# Mutating a nanobody against a Lactobacillus peptidase C39-like protein

The starting design was a 116-residue nanobody, modelled against a set of surface loops on a peptidase C39-like domain-containing protein from Lactobacillus.

Target sequence: MNGHKYYFAANSHMLKGVQKVGKSSYLLSKSGKLQTGLKKYGRCWYFGNKQGKLQTGLKKVKKSTYNYFSPKTFRKYFKNVNTKKAYYWVSKKSGKVTGIRLNAAPIGQRPLVTGCKIVAATMMINYAGKKINKYQAAAATPRSSNPKLGFIGNPYSWSGTWIAPSGLARLVQKYLGRYKIMTGASLSALKKQVFSGHPVVTWVSWVDNFPNHALLLTGYNKSRIYYNDPWTGKKSSMTSSTFWNHYARLTWLGGNHRALSY

Starting nanobody: EVQLVESGGGLVQAGGSLGLSCSASGLTVSNYFNGWYRQAPGKQREFVARIVSESITYYADTVKGRFTISRDNAKNTVYLQMNSLKPEDTAVYYCSSDNVDTGRYWGQGTLVTVSS

Predicted starting complex, target first:
């Protein structure tokens, strides 16, 4: 009435709380007013768009704050959330999402003894929804003495050495039709990419005693970086500072802020 | 410009030993993967050995236990010690240096002939 929208049941009772109207759900105040944005009703919090449609899943509610809203009840979570695609760390006190881990299946690189970048990309391509195995990925990866164009040597033998992000991007382009070279990315930029739902192939030095290795970055929380390691074939983690040292270290062999996503 | 210059090749009897050197200029060997490859007449160039650090080396199965790769960072030189040589080891031996920014460099090669 005074520029506010109100909804009434067919029996003329004013509707309150969470109400389904057509295909969408809405929050009405105790006085029956349509609510938008982040709003409390009872002991629970809800998030409506500009039209008042209640939102679900991961949502930006403030400049630097994300919350998670139940797909079934539209309620804000105050606990960690496990979904098919990702795990979210959620503050019990504030409901702030403080971390993510993408559910990318790990793949061991053997028998590709020098194929860690290829296999990290395989895991990323599979997470993006295109099912391939490491042998298909190796066959599709260009070979070149110029690492910006392809893999140097044979990834099945110790004659292999490595591939630069631009060379590996050709594999990603083949299967996903897009890629994102992230060389030069800060830790914050890597975290932002993962938070958007995209794992990141990262070049690292001196992980698993290799001066030149790759990890698939899958997640982070307040203190740790989560990744899949093609050498061990396992999911693992390290502190953010330890990861940064391996990723950012200026070495001609690996690391040096080299990264690839999509 | 980068140059890799092999030396120490020659004729040697089966069962003998030979040491190869690869002197580098225009690069610092400790900033590269350093390796040895060989090419026998009518065959493709094949991997022999690689050094990544003083404690990290790799060898082809056909040379394990007989060949040793090493380097002297002060002399900017990579070495291949070849023991218990066989006629099958006859080849032109090339050193290589690999860097992720510049790619792979090759030397000109040195001939090793193992006679029975």
């Amino acid at each position: 009435m005074n520029g506010h929208k109100y909804y009434f049941a067919a029996n003329s009772h004013m509707l309150k709380g969470v109400q389904k109207v057509g295909k969408s759900s809405y929050l009405l105040s105790k006085s029956g007013k349509l609510q938008t944005g982040l709003k409390k009703y009872g002991r629970c919090w809800y998030f409506g768009n500009k039209q008042g449609k209640l939102q679900t899943g991961l949502k930006k509610v403030k400049k630097s704050t994300y919350n998670y809203f139940s797909p079934k009840t539209f309620r804000k979570y105050f606990k960690n959330v496990n979904t098919k695609k990702a795990y979210y760390w959620v503050s019990k006190k504030s409901g702030k999402v403080t971390g993510i881990r993408l559910n990318a299946a790990p793949i061991g690189q053997r028998p590709l003894v020098t194929g860690c970048k290829i296999v990290a990309a395989t895991m990323m391509i599979n997470y993006a929804g295109k099912k391939i195995n490491k042998y298909q990925a190796a066959a599709a990866t260009p070979r070149s003495s110029n690492p910006k164009l392809g893999f140097i040597g044979n990834p099945y033998s110790w004659s292999g050495t490595w591939i630069a992000p631009s060379g590996l991007a050709r594999l990603v382009q083949k299967y996903l039709g897009r890629y994102k070279i992230m060389t030069g990315a800060s830790l914050s930029a890597l975290k932002k990419q993962v938070f958007s739902g995209h794992p990141v192939v990262t070049w690292v030095s001196w992980v698993d005693n290799f001066p030149n290795h790759a990890l698939l970055l899958t997640g982070y929380n307040k203190s740790r970086i989560y990744y899949n390691d093609p050498w061990t074939g396992k999911k693992s983690s390290m502190t953010s500072s330890t990861f940064w040292n391996h990723y950012a270290r200026l070495t001609w062999l690996g690391g040096n802020h080299r990264a690839l996503s999509y | 410009e980068v140059q890799l210059v092999e030396s120490g090749g020659g004729l040697v009897q089966a069962g003998g030993s030979l040491g190869l050197s690869c002197s580098a200029s225009g690069l610092t060997v400790s900033n590269y993967f350093n390796g040895w490859y060989r090419q026998a007449p009518g065959k493709q160039r094949e991997f022999v050995a690689r050094i990544v650090s003083e404690s990290i080396t790799y060898y082809a199965d056909t040379v394990k236990g007989r060949f040793t790769i090493s380097r002297d960072n002060a002399k900017n030189t990579v070495y291949l010690q070849m023991n218990s040589l066989k006629p099958e080891d006859t080849a032109v031996y090339y050193c290589s240096s690999d860097n992720v920014d510049t790619g792979r460099y090759w030397g000109q090669g040195t001939l090793v002939t193992v006679s029975s």

Residues are numbered sequentially along each chain, without an antibody numbering scheme. All structures and binding effects here came from computer prediction, with no laboratory testing.

In CDR1, the nanobody's Phe33 nestled among the target's Thr161, Pro211, Asn212, Trp252 and Leu253. Framework and CDR2 residues covered the target's Trp158 and Ser159, with Arg50 hydrogen bonding to that loop's backbone. In CDR3, Val100 sat against the target's Trp162, Trp252, Leu253 and Arg258, while Asp101 formed a salt bridge with Arg258.

Each round of mutations was made on the working design, the best found up to that point.

## Asp98→Thr

The Asp98→Thr variant's predicted binding underperformed the starting design, so it was dropped. Asp98, in CDR3, only grazed the target's Ile152 and Thr161, and with threonine the complex could not be modelled reliably. Such light contacts explain little, though the carboxylate may have helped organize the loop.

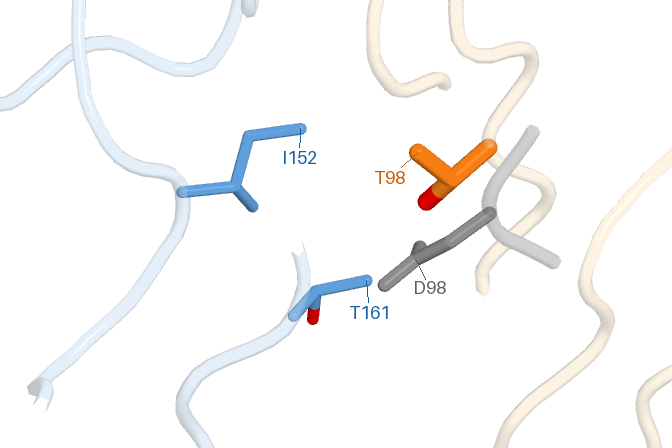
Asp98→Thr near the target's Ile152 and Thr161, with the old side chain in gray, the new one in orange and target residues in blue. Dashes in these pictures mark polar contacts in a single prediction; some don't hold up in repeat predictions, and the text doesn't count them.

## Ser53→Pro

Ser53→Pro lowered the predicted affinity and was discarded. This CDR2 serine had no consistent contact with the target, yet proline left the docking uncertain. Proline restricts the backbone and removes its amide hydrogen, so it may have distorted the loop.

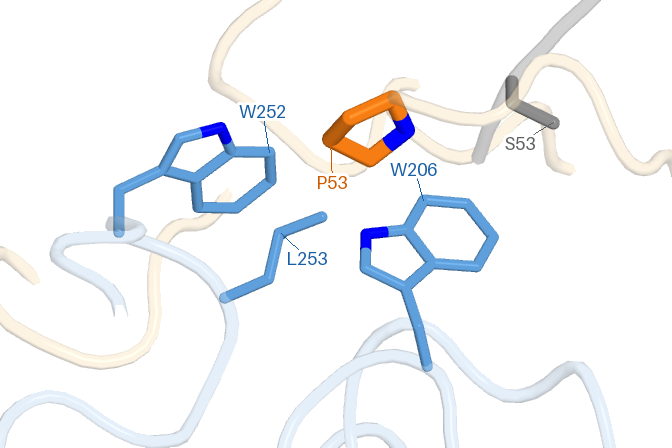
Ser53→Pro overlaid on the earlier pose, with the target's Trp206, Trp252 and Leu253.

## Gly103→Tyr

Bearing Gly103→Tyr, the nanobody was predicted to bind less strongly, so glycine stayed. This CDR3 position had brushed the target's Ser145 and Pro147, and the variant found no dependable placement. The loop may have needed glycine's flexibility or lacked room for a ring.

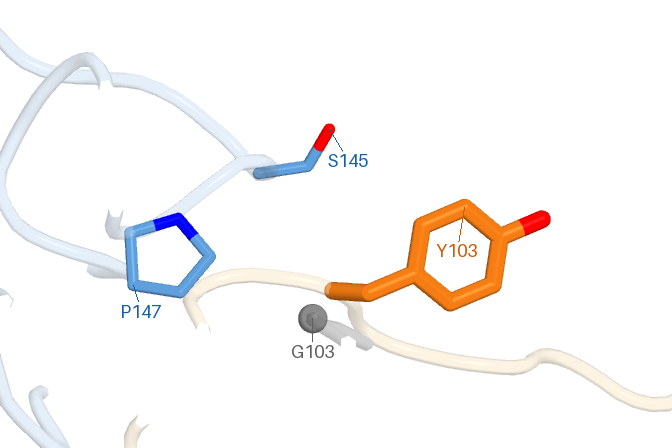
Gly103→Tyr overlaid on the earlier pose, with the target's Ser145 and Pro147.

## Tyr58→Phe and Val100→Asp

Tyr58→Phe and Val100→Asp came together, and the outcome was a decline in predicted binding. CDR2's Tyr58 had rested on the target's Trp158, and Val100 in the largely hydrophobic patch around Trp162. The pair gave no trustworthy pose and was dropped. Burying a charge there could be costly, but the lost tyrosine hydroxyl could also have mattered.

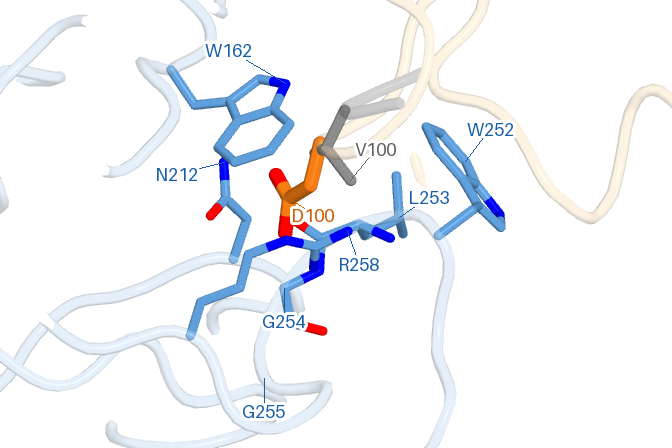
Val100→Asp overlaid on the earlier pose, with target residues including Trp162, Trp252, Leu253 and Arg258.

## Arg50→Gln and Arg104→Tyr

With Arg50→Gln and Arg104→Tyr, predicted binding fell short of the working design, and neither was kept. Both arginines had hydrogen bonded to the backbone of the target's Trp158–Gly160 stretch, and CDR3's Arg104 also lay against Ile152. The variant's placement was unclear. Disturbing both anchors at once may have loosened the hold on that loop.

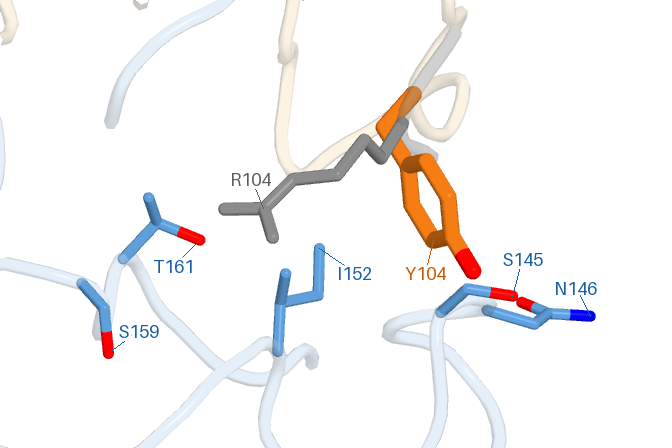
Arg104→Tyr overlaid on the earlier pose, with target residues including Ser145, Ile152 and Ser159.

## Ile56→Leu

Ile56→Leu left the predicted affinity about level, so isoleucine remained. At this CDR2 position, isoleucine leaned on the target's Trp206, whereas leucine met Pro211. Trading one hydrophobic contact for another apparently made little difference.

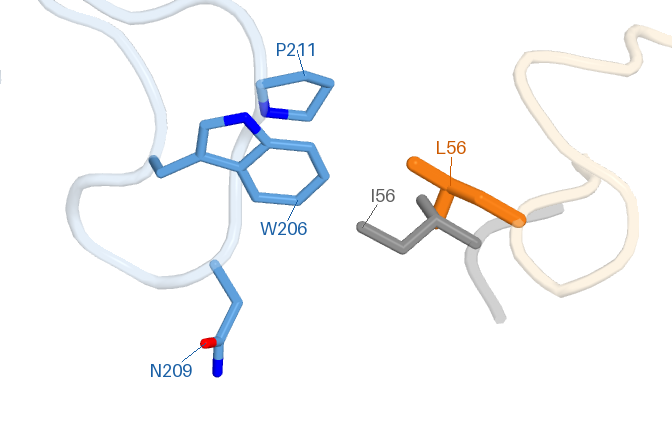
Ile56→Leu beside the target's Trp206, Asn209 and Pro211.

## Val100→Asp and Asp101→Trp

Carrying Val100→Asp and Asp101→Trp, the nanobody was expected to bind more weakly, and the pair was rejected. It put a charge in valine's hydrophobic seat and removed the carboxylate that had paired with the target's Arg258. Either could explain why no convincing complex emerged.

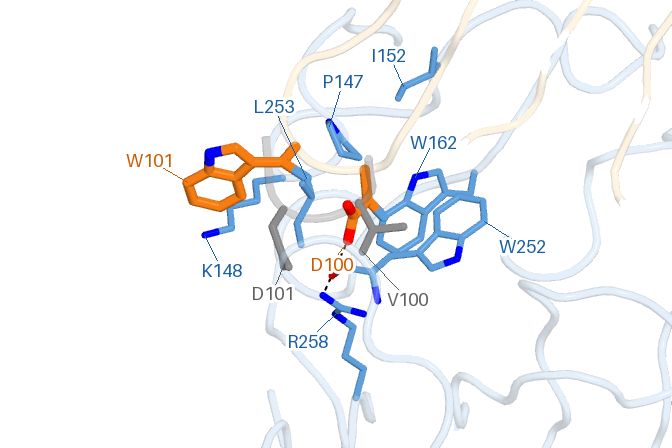
Val100→Asp and Asp101→Trp with target residues including Trp162, Trp252, Leu253 and Arg258.

## Asn99→Met and Val100→Met

Two CDR3 mutations, Asn99→Met and Val100→Met, brought a decline in modelled binding and were set aside. Asn99 had only skimmed the target's Pro147, Trp162 and Trp252, next to Val100's closer fit. The methionines produced no reliable pose, perhaps because long, flexible side chains fitted poorly despite being hydrophobic.

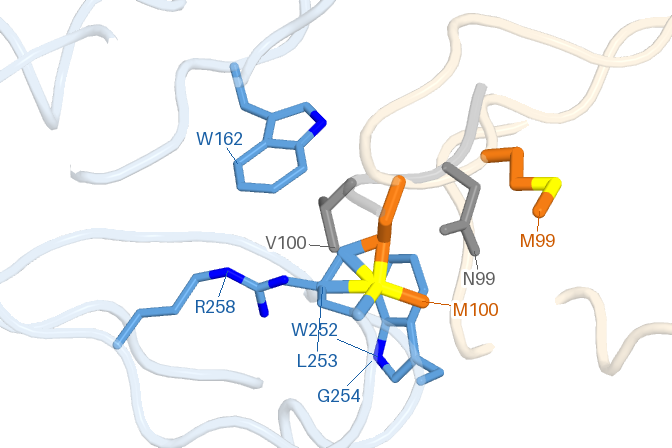
Asn99→Met and Val100→Met with target residues including Trp162, Trp252 and Leu253.

## Asp98→Trp and Val100→Leu

The Asp98→Trp and Val100→Leu variant trailed the working design in predicted binding and was abandoned. Both mutations added bulk, one near the target's Ile152 and Thr161 and the other by Trp162, and the binding mode became uncertain. Crowding was plausible, though neither could be singled out.

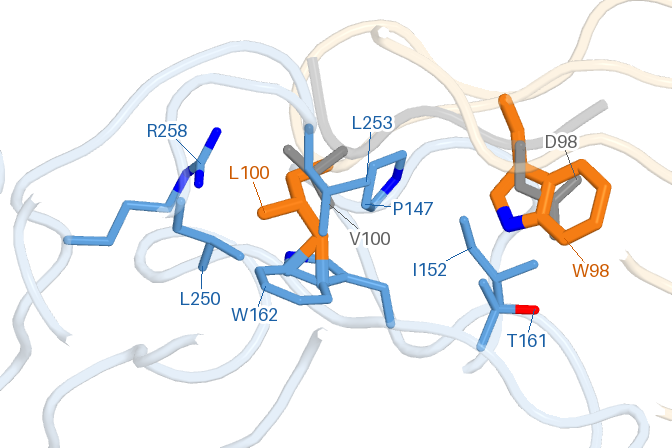
Asp98→Trp and Val100→Leu with target residues including Ile152, Thr161, Trp162 and Leu253.

## Asn31→Phe

Asn31→Phe raised the predicted affinity and became the working design. Both side chains at this CDR1 position touched the target's Trp252, but phenylalanine offered the indole an aromatic partner. The nanobody's Phe33 and Asn99 also settled against the target's Trp162, with Asn99 adding a backbone hydrogen bond, so some of the benefit may have been indirect.

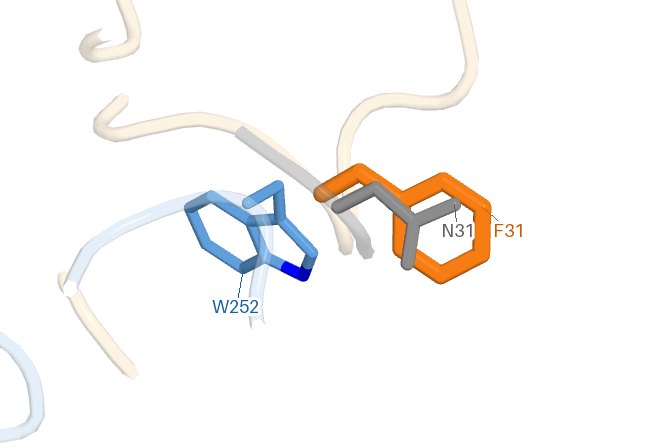
Asn31→Phe beside the target's Trp252.

## Phe33→Glu

With Phe33→Glu, the nanobody was predicted to bind far less strongly, so the mutation was discarded. The ring had lain against the target's Thr161, Trp162 and Leu253, and glutamate yielded no credible pose. A carboxylate was probably a poor substitute in such nonpolar surroundings.

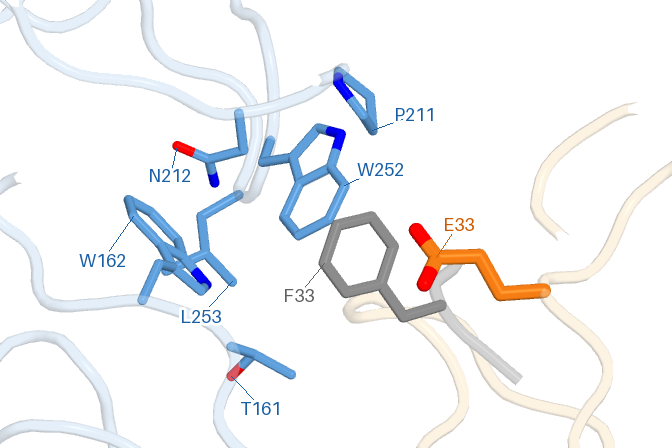
Phe33→Glu with target residues including Thr161, Trp162 and Leu253.

## Arg50→His and Glu54→Arg

Arg50→His and Glu54→Arg, both in CDR2, improved predicted binding and were carried forward. Histidine kept the hydrogen bond to the target's Trp158 backbone and rested on Ser159, where arginine had reached Thr161. Position 54 made no lasting contact either way, and the nanobody's Asn99 lost its hold on the target's Trp162. The compact imidazole may have suited the loop, but this pair alone could not assign credit.

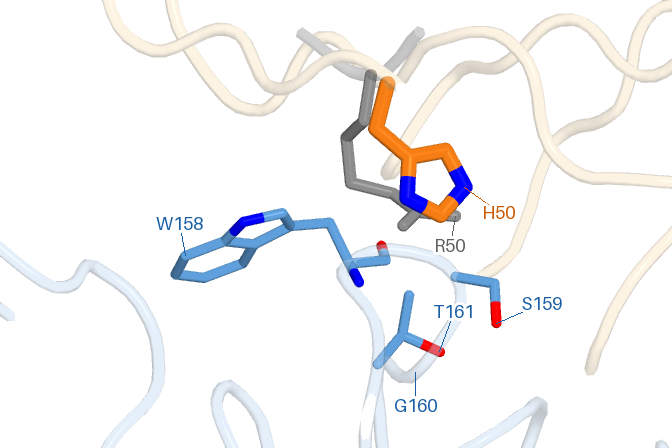
Arg50→His beside the target's Trp158, Ser159, Gly160 and Thr161.

## Phe31→Asn and Phe33→Tyr

The Phe31→Asn and Phe33→Tyr variant outperformed the working design in predicted binding and replaced it. The restored Asn31 still touched the target's Trp252, though without the backbone hydrogen bond Phe31 had by then formed. Tyr33 kept the ring contacts with the target's Thr161 and Leu253 and made a hydrogen bond to Asn212. That bond was a plausible source of the gain, although the two mutations were not separated.

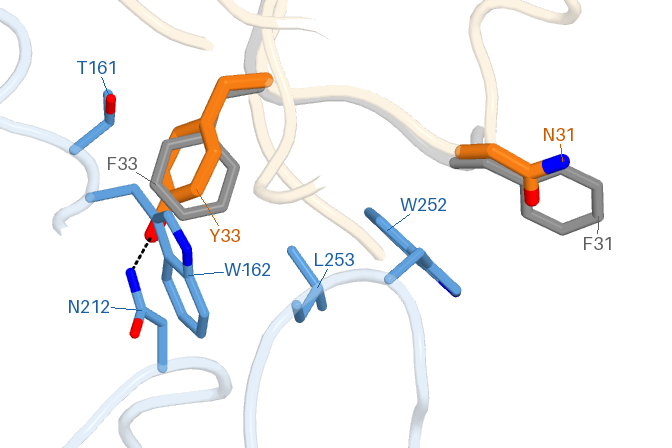
Phe31→Asn and Phe33→Tyr with target residues including Thr161, Asn212, Trp252 and Leu253.

## His50→Arg and Val100→Phe

His50→Arg with Val100→Phe sent the predicted affinity sharply down, and both were rejected. Arginine hydrogen bonded to the target's Trp158 and Gly160 backbone but gave up the Ser159 contact. Phenylalanine reached beyond Trp162 and Arg258 to Asn212 and Leu253, while the nanobody's Arg104 came away from the target's Ile152. The larger side chains may have gained contacts at the expense of overall fit.

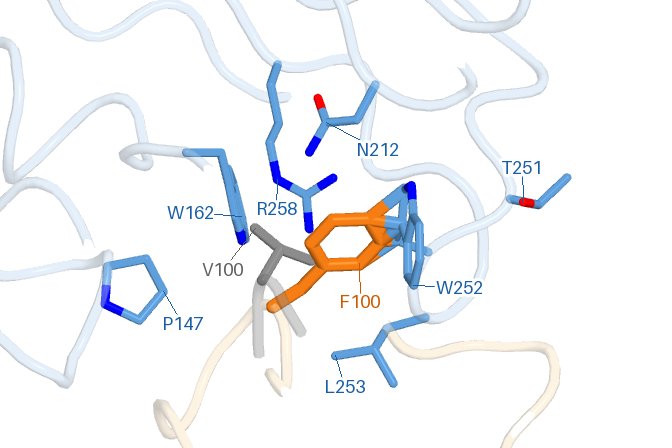
Val100→Phe with target residues including Trp162, Asn212, Leu253 and Arg258.

## Ile56→Thr

Bearing Ile56→Thr, the nanobody was predicted to bind more strongly, and this became the working design. Isoleucine had by now spanned the target's Trp206 and Pro211. Threonine kept only Pro211, and the nanobody's Ser53 took up contact with Trp206. A smaller side chain may have let CDR2 settle closer, which the equally bulky leucine had not achieved.

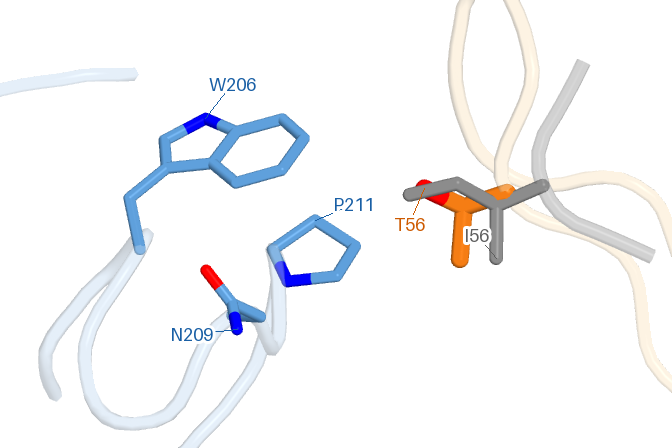
Ile56→Thr beside the target's Trp206, Asn209 and Pro211.

## His50→Arg

His50→Arg alone caused a large decline in predicted binding, so histidine stayed. The hydrogen bond to the target's Trp158 survived, but the Ser159 contact did not. The nanobody's Tyr33 lost its bond to Asn212, and Ser53 and Thr56 left Trp206 and Pro211. New contacts from Tyr33 to the target's Trp252 and Val100 to Leu253 did not compensate. Arginine had been workable in the starting design, but its length seemed to unsettle this refined interface.

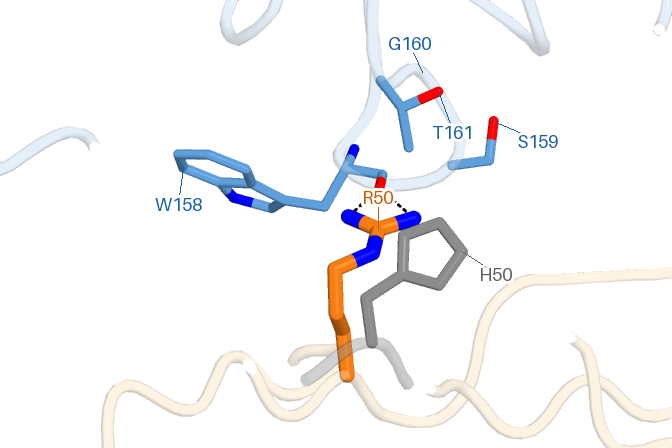
His50→Arg beside the target's Trp158, Ser159, Gly160 and Thr161.

## Val100→Phe

The Val100→Phe variant fell far below the working design in predicted binding and was dropped. Valine had fitted against the target's Trp162 and Arg258, while phenylalanine left the complex poorly defined. With no accompanying mutation, the loss belonged to this position, probably because the ring was too large.

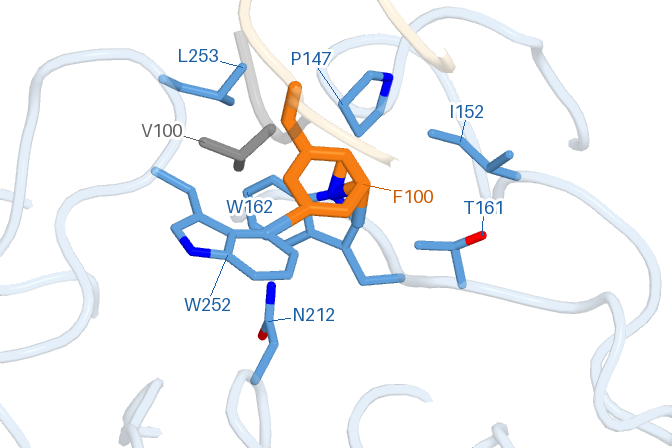
Val100→Phe with target residues including Trp162, Asn212, Trp252 and Leu253.

## The final design

The best design overall carried Phe33→Tyr, Arg50→His, Glu54→Arg and Ile56→Thr, with position 31 back to asparagine. Its predicted binding was far better than the starting design's, and its interface was modelled with confidence.

Final nanobody: EVQLVESGGGLVQAGGSLGLSCSASGLTVSNYYNGWYRQAPGKQREFVAHIVSRSTTYYADTVKGRFTISRDNAKNTVYLQMNSLKPEDTAVYYCSSDNVDTGRYWGQGTLVTVSS

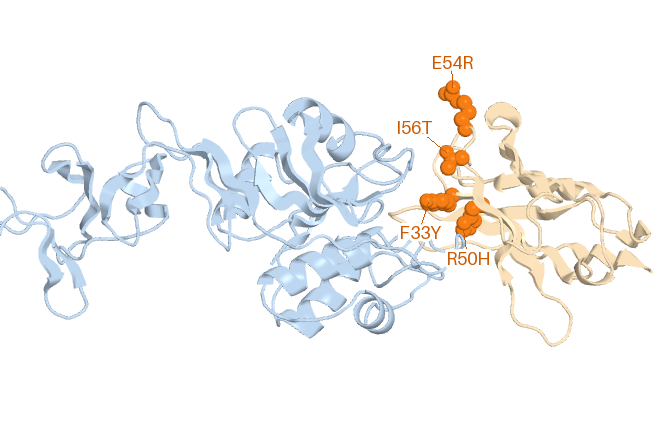
The final complex, with the target in pale blue, the nanobody in pale orange and side chains that differ from the start as orange spheres.

## What this target wants

The predictions favor an aromatic ring at binder position 33, against the target's Thr161 and Trp162, with tyrosine also able to hydrogen bond to Asn212. At position 50 they favor histidine, which holds the Trp158 backbone and lies against Ser159. The binder's Tyr37, Phe47 and Tyr58 complete an aromatic surface over that loop. Small side chains suit binder positions 53 and 56, facing the target's Trp206 and Pro211, while Val52 covers Pro211, Trp252 and Leu253. Arg54 had no demonstrated role of its own.

In CDR3, the predictions favor the original residues: compact Val100 against the target's Trp162 and Arg258, Asp101 for the salt bridge, Asp98 hydrogen bonding to Thr161, and Arg104 engaging Ser145, Ile152 and Ser159. Every design that altered this loop fared worse, though many carried two mutations.

The predictions argue most strongly against glutamate at 33, phenylalanine at 100 and a return to arginine at 50. They also disfavor proline at 53, threonine at 98 and tyrosine at 103, even though those positions started with little or no target contact.